The target was Rhodanese-like domain-containing protein 17 from Hibiscus syriacus.

Target sequence (possibly a single domain of the protein): MGSLDKRSGSQVVSLDVVETKHLIQSGYVYIDVRTVEEYKKGHVEAEKILNIPYMFNTPEGRVKNPEFLKEVSSFCKENDPLILGCQSGVRSLHATADLLKSGFKNVTNMGGGYLAWTEKGFPINL

Starting nanobody sequence: DVQLQESGGGLVQAGGSLRLSCAASGSPLSKYLVGWWRQAPGKEREFVARISWQGIITLADSVKGRFTISIDSAENTLALQMNRLKPEDTAVYYCFAWRRGDYWGQGTQVTVSS

Predicted complex (target, then binder):
Amino acid sequence: MGSLDKRSGSQVVSLDVVETKHLIQSGYVYIDVRTVEEYKKGHVEAEKILNIPYMFNTPEGRVKNPEFLKEVSSFCKENDPLILGCQSGVRSLHATADLLKSGFKNVTNMGGGYLAWTEKGFPINL
Amino acid sequence: DVQLQESGGGLVQAGGSLRLSCAASGSPLSKYLVGWWRQAPGKEREFVARISWQGIITLADSVKGRFTISIDSAENTLALQMNRLKPEDTAVYYCFAWRRGDYWGQGTQVTVSS
């Protein structure tokens, strides 16, 4: 089941990286919501992985990706089992909430993000 | 929907090279996460290489430095250049595309003899 995460509302489930690793290895789709630049520097090893940024870095600051939900929908069905992750788990928490509100049914946040994943020494691709 | 057809497999001596090709019809490969997977007898299917729709390439550690993946958008084909082949590369190689569903070719046999 996993714990509810109150930072983005009461509906988001966050799992730690240990549990998330097991789900990814069982075939869950991992969505890395970090920027393309962050993804290229290293990302979670997964059979089904997408990089769809939730936010962009611009000279004027971070801005939301207005196409985020559309881009996820173009690759994933409403009932696909999805795990979202970012660097620390904050961007992906908000992204998870947005997907749940838009009608996705099986969406989970990776708590602690890529930082926790790498701290545990879990597999990555470069 | 996309339909995928592999070609280019065969028998090759260790140290040799092969180039696999995957012709796609029905939809442009540029819309998909595309790649190659392989399955040896008695083993689970394993990841070989992929290209995202953004052009980001990932290779399995076991093939880095030996295999190259590319797309020819004009011909709508996915290629896998395999160099310095080893007997452990022997497998059926499958072309794979993913976008709201899995699409697989029927596979092409690669056999590397010592």
């Amino acid at each position: 089941m996993g714990s509810l995460d109150k930072r983005s509302g009461s509906q988001v489930v966050s799992l730690d990286v240990v549990e998330t690793k097991h789900l990814i290895q069982s075939g869950y789709v991992y969505i890395d919501v970090r920027t393309v630049e962050e993804y290229k520097k290293g990302h979670v090893e997964a059979e089904k992985i997408l990089n769809i940024p939730y936010m962009f870095n611009t000279p004027e600051g971070r801005v939301k990706n207005p196409e985020f939900l559309k881009e996820v929908s173009s690759f994933c069905k409403e009932n696909d089992p999805l795990i979202l992750g970012c660097q620390s788990g904050v961007r992906s928490l908000h992204a998870t909430a947005d997907l749940l509100k838009s009608g996705f049914k099986n969406v989970t946040n990776m708590g602690g993000g890529y930082l926790a994943w790498t701290e545990k020494g879990f597999p990555i691709n470069l | 929907d996309v339909q995928l057809q592999e070609s280019g497999g065969g028998l090759v001596q260790a140290g040799g090279s092969l180039r696999l090709s995957c012709a796609a019809s029905g939809s442009p490969l540029s819309k998909y996460l595309v790649g190659w997977w392989r399955q040896a007898p008695g083993k689970e299917r394993e990841f070989v290489a992929r290209i995202s729709w953004q052009g980001i390439i990932t290779l399995a550690d076991s093939v880095k430095g030996r295999f190259t993946i590319s797309i020819d958008s004009a011909e709508n084909t996915l290629a896998l250049q395999m160099n310095r082949l080893k007997p452990e590369d022997t497998a059926v190689y499958y072309c794979f595309a993913w976008r709201r569903g899995d699409y697989w070719g029927q596979g092409t046999q690669v056999t590397v003899s010592s």

All structures, and all gains or losses in binding, were predicted by computation rather than measured.

## Mutant 1: p.Lys31Leu

The replacement p.Lys31Leu, in the nanobody's CDR1 (chains numbered sequentially), scored about level with the starting design, which remained the incumbent. Lysine had only grazed target Phe75, and leucine did the same. A hydrophobic side chain probably had too little target surface within reach to offer an advantage.

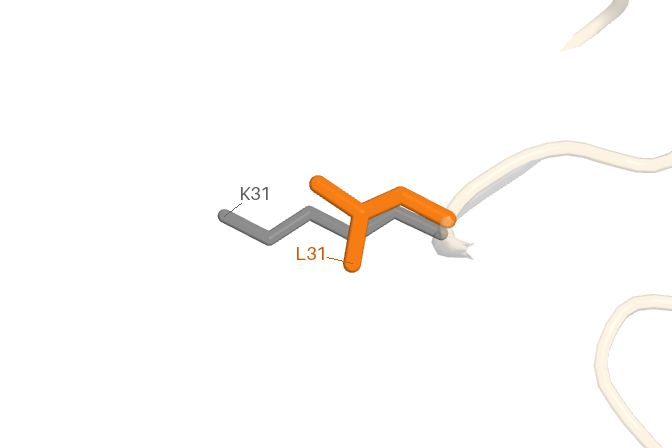
Close-up of p.Lys31Leu, with the old side chain gray and the new one orange; target residues, blue in other close-ups, are too distant to be drawn. These views use one predicted model apiece and draw its polar contacts as dashes; the text follows the consensus of the predictions, so the two can differ.

## Mutant 2: p.Trp53His

In CDR2, p.Trp53His was superior by the score and became the incumbent. Tryptophan had rested against a hydrophobic patch formed by target Leu50, Ile52 and Phe75, whereas histidine retained only the contact with Phe75. The smaller, more polar ring may have been easier to accommodate, but the loss of contacts did not itself explain the gain.

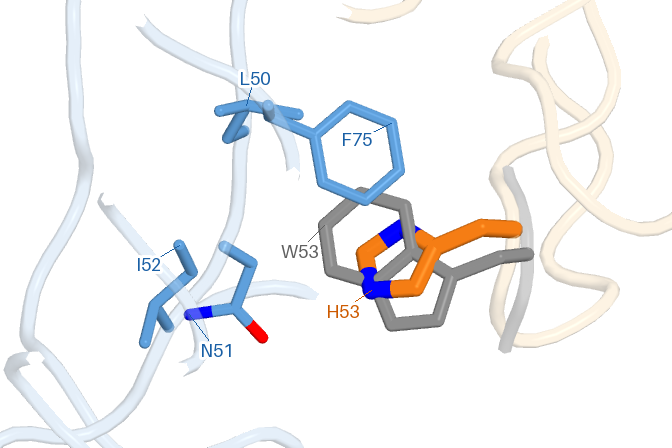
The p.Trp53His replacement beside target Leu50, Asn51, Ile52 and Phe75.

## Mutant 3: p.Lys31Leu

Repeated with His53 in place, p.Lys31Leu left the score essentially unchanged and was not kept. Both side chains again made only glancing contact with target Phe75. The smaller ring in CDR2 had apparently opened no new role for this CDR1 position.

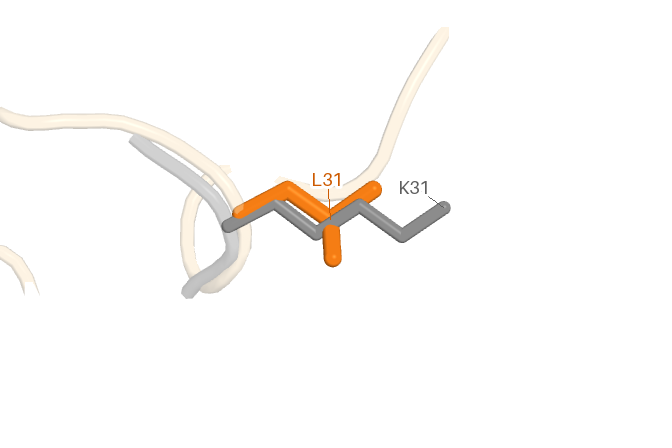
Close-up of p.Lys31Leu, with no target residue near enough to be drawn.

## Mutant 4: p.Arg50Trp

By the score, the CDR2 mutant p.Arg50Trp was far inferior to the incumbent and was discarded. Arginine had lain at the edge of contact with target Tyr39, His43, Ala46, Ile49 and Asn125. Tryptophan pressed against target Glu47 and Ile49, and binder Trp98 gained contact with target Cys76. Despite the closer packing, a rigid, uncharged ring probably suited the surroundings of acidic Glu47 less well than a flexible, positive side chain.

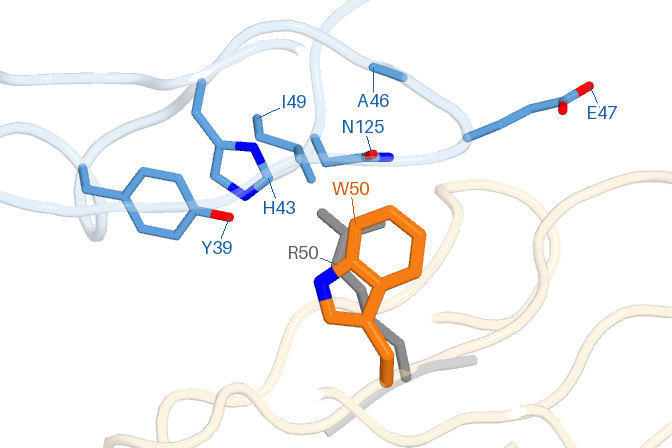
The p.Arg50Trp replacement among target Tyr39, His43, Ala46, Glu47, Ile49 and Asn125.

## Mutant 5: p.Arg100Ile

The CDR3 replacement p.Arg100Ile was comparable to the incumbent by the score and was not adopted. Arginine had hydrogen-bonded to the backbone of target Ser73 and Cys76 while lying along Ser74, Phe75 and Lys77. Isoleucine lost those bonds and one from its own backbone to target Lys77, but kept the backbone-to-backbone bond with Phe75 and contacted the target from Ser74 through Lys77. Elsewhere, binder Arg50 gained a hydrogen bond to target Tyr39 and binder Ile56 met target Val36, which may have offset the losses.

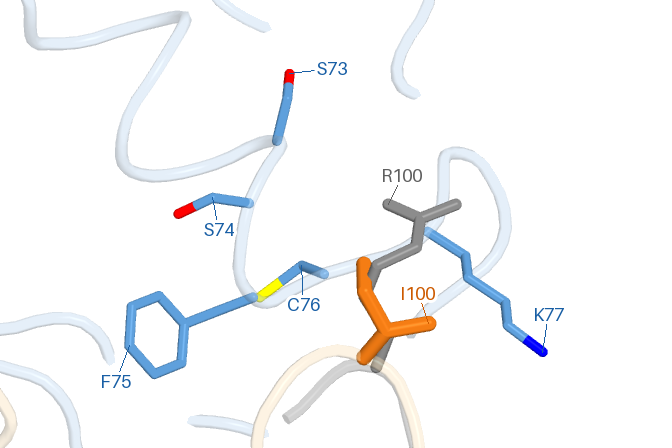
Close-up of p.Arg100Ile with target Ser73, Ser74, Phe75, Cys76 and Lys77.

## Mutant 6: p.Arg99Val

At the neighboring CDR3 position, p.Arg99Val proved inferior by the score, and the incumbent stood. Arginine had contacted target Ser74 and Phe75 and formed a hydrogen bond to the Ser74 backbone. Valine, short and without a side-chain donor, reached only Phe75. New contacts of binder Thr58 with target His43 and binder Trp98 with target Cys76 apparently did not compensate for the lost hold on Ser74.

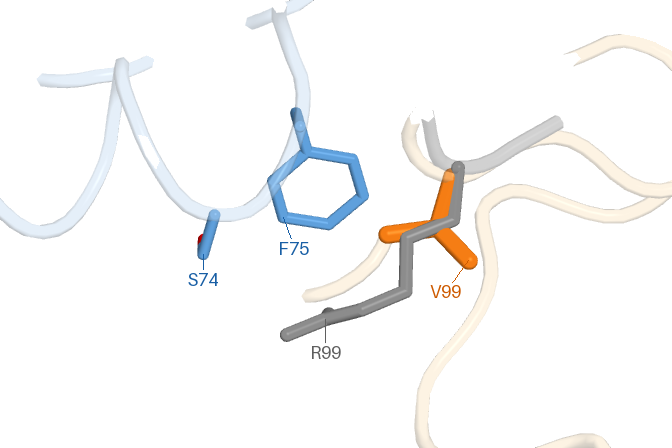
The p.Arg99Val replacement next to target Ser74 and Phe75.

## Mutant 7: p.Arg100Phe

The mutant p.Arg100Phe was far inferior by the score and was dropped. Phenylalanine lay along the target from Ser73 through Lys77 and preserved the main-chain bond with Phe75, but arginine's other hydrogen bonds disappeared. Binder Arg99 also lost its packing against target Ser74. Because isoleucine had shed the same bonds without penalty, the likelier cause was the bulky ring disturbing the adjacent Arg99, with no compensating bond elsewhere.

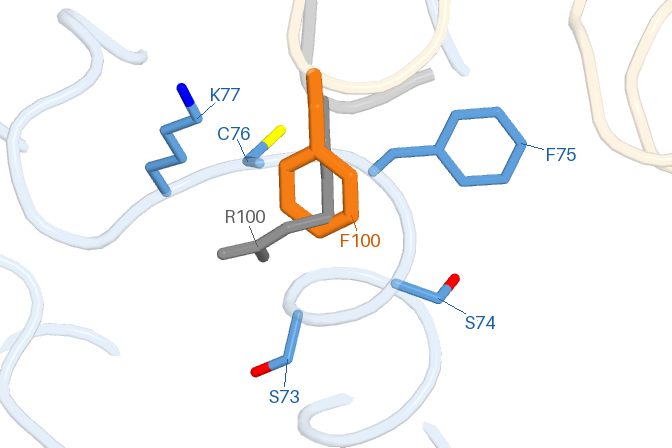
Close-up of p.Arg100Phe along target residues Ser73 through Lys77.

## Mutant 8: p.Leu33Ser

In CDR1, p.Leu33Ser made no appreciable difference to the score, so leucine was retained. Leucine had brushed target Ile49, Leu50 and Phe75, and serine stayed marginally within reach of Phe75 alone. Tolerance of a small polar residue suggested that these loose hydrophobic contacts contributed little in this incumbent.

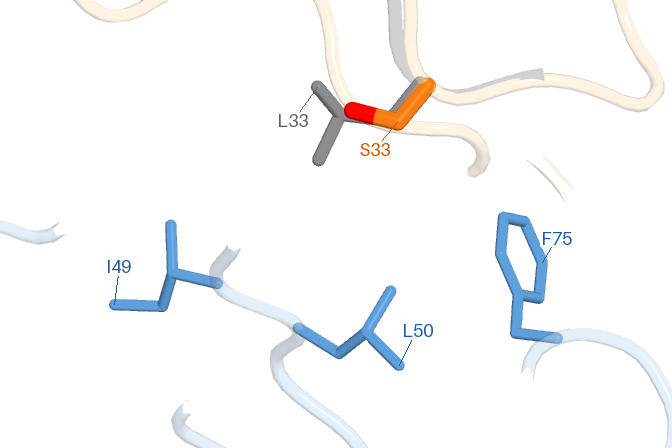
The p.Leu33Ser replacement with target Ile49, Leu50 and Phe75.

## Mutant 9: p.Arg100Asp

The charge reversal p.Arg100Asp scored on a par with the incumbent and was not carried forward. Arginine's network gave way to a backbone-to-backbone hydrogen bond with target Ser74, and binder Arg99 lost its own bond to that residue. Meanwhile, binder Trp98 gained packing and a hydrogen bond at target Phe75, the latter to its backbone, and binder Arg50 bonded to target Tyr39. CDR3 seemed to have found an alternative arrangement of similar predicted strength, without a positive charge at position 100.

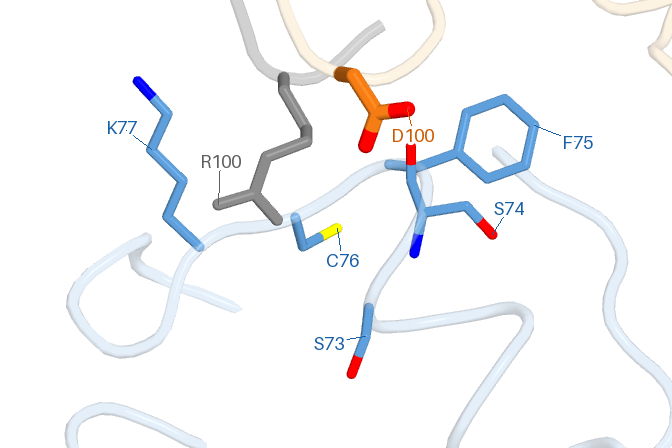
Close-up of p.Arg100Asp beside target residues Ser73 through Lys77.

## Mutant 10: p.Arg50Leu

The replacement p.Arg50Leu in CDR2 was inferior by the score and was rejected. Leucine exchanged arginine's scattered light contacts for packing against target Glu47, while binder Trp98 picked up target Phe75 and Cys76. As with tryptophan, a hydrophobic group now sat against an acidic residue. Both results were consistent with a preference for a positive, polar side chain, with leucine's smaller size perhaps explaining its milder penalty.

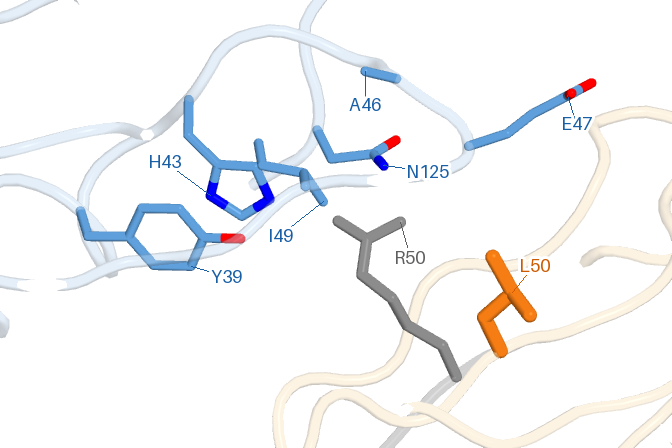
The p.Arg50Leu replacement among target Tyr39, His43, Ala46, Glu47, Ile49 and Asn125.

## Mutant 11: p.Arg99Glu

With p.Arg99Glu in CDR3, the design was far inferior by the score, and arginine stayed. Like valine, glutamate kept contact with target Phe75 but lost both the packing and the hydrogen bond at Ser74. These target residues lie at the end of a helix, where exposed backbone carbonyls generally favor donors and positive charge. Repulsion of the carboxylate could explain why glutamate fared worse than neutral valine.

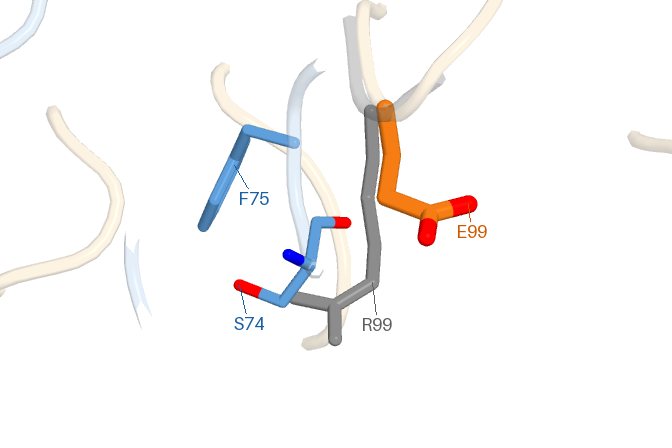
Close-up of p.Arg99Glu with target Ser74 and Phe75.

## Mutant 12: p.Tyr32Arg

The CDR1 mutant p.Tyr32Arg was neither superior nor inferior by the score, leaving the incumbent in place. Arginine, like tyrosine, only skimmed target Phe75. Binder Trp98 gained contact with target Cys76 and binder Arg99 gained a hydrogen bond to target Ser74, but these indirect changes brought no evident improvement in predicted binding.

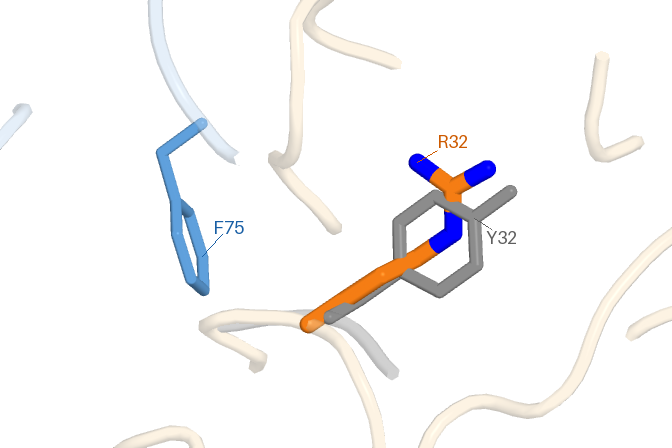
The p.Tyr32Arg replacement near target Phe75.

## Mutant 13: p.Tyr32Phe

Removing the hydroxyl with p.Tyr32Phe gave a roughly equivalent score, and tyrosine was kept. The faint contact with target Phe75 persisted. Since both a charged chain and a nonpolar ring were tolerated, binder position 32 appeared peripheral to the interface.

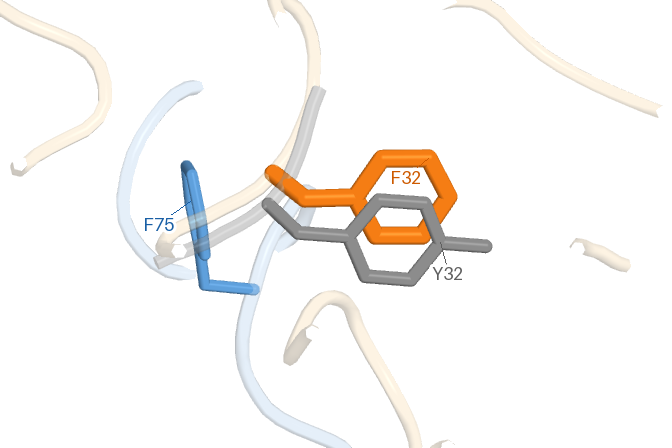
Close-up of p.Tyr32Phe with target Phe75.

## Mutant 14: p.Trp98Phe

By the score, p.Trp98Phe in CDR3 was superior, and it joined His53 in a new incumbent. Phenylalanine preserved tryptophan's contacts with target Val29, Lys48 and Leu50. Binder Leu33 now settled against target Leu50 and binder Phe96 against target Lys48, although the backbone of binder Arg100 lost its hydrogen bond to target Lys77. The smaller ring probably covered the same nonpolar surface, including the lysine's aliphatic stem, while letting its neighbors approach more closely.

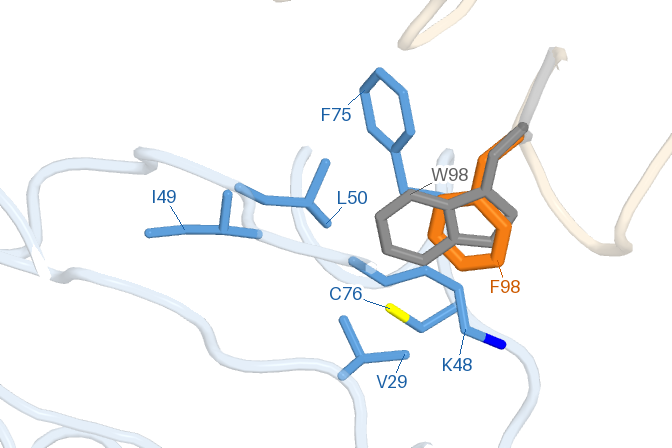
The p.Trp98Phe replacement with target Val29, Lys48, Ile49, Leu50, Phe75 and Cys76.

## Mutant 15: p.Arg100Phe

Tested alongside Phe98, p.Arg100Phe was inferior to the new incumbent by the score and was set aside. The main-chain bond with target Phe75 survived, as did contacts with Cys76 and Lys77. However, the hydrogen bonds to the target backbone at Ser73 and Cys76 were lost, along with packing against Ser74 and Phe75. In both backgrounds, the ring seemed a poor substitute for a flexible donor along this stretch of backbone.

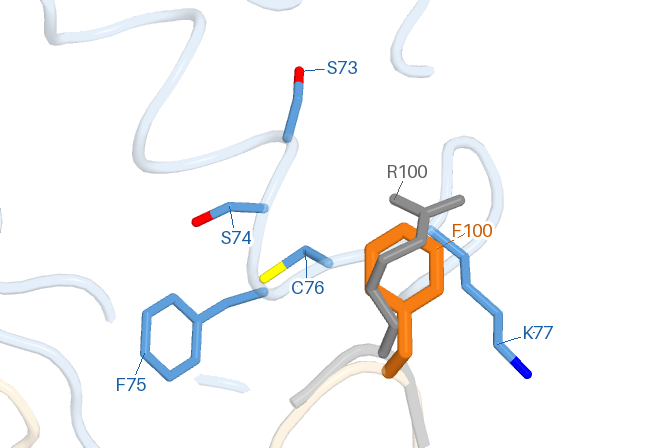
Close-up of p.Arg100Phe with target Ser73, Ser74, Phe75, Cys76 and Lys77.

## Mutant 16: p.Arg100Thr

The replacement p.Arg100Thr was inferior by the score and did not displace the incumbent. Threonine kept the main-chain bond with target Phe75 and touched Phe75 and Lys77, but was probably too short to reproduce arginine's bonds to Ser73 and Cys76. Unlike isoleucine and aspartate, it brought no new contacts elsewhere. Those mutants had carried Trp98, however, so the difference could reflect the background as well as the side chain.

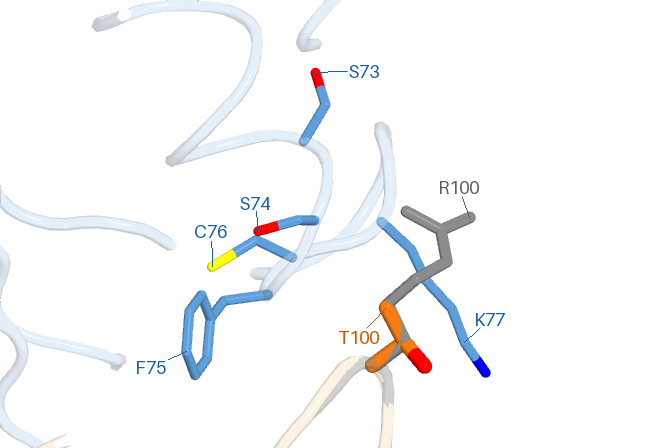
The p.Arg100Thr replacement along target residues Ser73 through Lys77.

## Final design and target preferences

The best design combined p.Trp53His and p.Trp98Phe. It was far superior to the starting nanobody by the score, and its interface was predicted with confidence.

Final sequence: DVQLQESGGGLVQAGGSLRLSCAASGSPLSKYLVGWWRQAPGKEREFVARISHQGIITLADSVKGRFTISIDSAENTLALQMNRLKPEDTAVYYCFAFRRGDYWGQGTQVTVSS

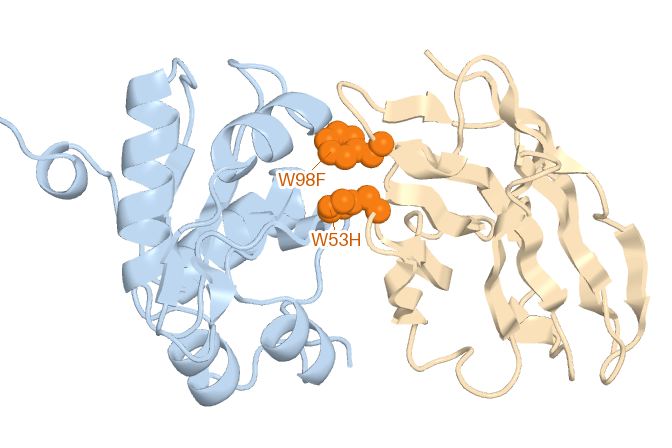
The final complex, with the target pale blue, the binder pale orange and the changed side chains, His53 and Phe98, as orange spheres.

The predictions favored moderately sized rings against the target's hydrophobic surface: binder His53 on target Phe75, and binder Phe98 on target Val29, Lys48 and Leu50, supported by binder Leu33 and Phe96. Each ring outperformed tryptophan as a single replacement.

They also favored arginine at three binder positions. Arg99 bonded to the backbone of target Ser74, and Arg50, in the final model, bonded to target His43 and lay against Ile49. Neither tolerated the alternatives tried. Arg100 engaged the target backbone at Ser73, Phe75 and Cys76 and was never bettered, although isoleucine and aspartate matched it in the Trp98 background.

Salt bridges joined binder Arg45 to target Glu47 and binder Asp102 to target Lys48. Binder Trp37 met target Glu47, while in CDR2, Gln54 bonded to the backbone of target Asn51, Ile56 contacted target Tyr39 and Lys40, and Thr58 contacted target Asn125. These positions were not varied, and the replacements tried at binder positions 31 to 33 changed little.

Overall, the predictions favored compact aromatics on the nonpolar patch and long, positive hydrogen-bond donors toward the target's backbone and polar groups. They disfavored hydrophobic residues at binder position 50, valine and especially glutamate at 99, and phenylalanine or, alongside Phe98, threonine at 100.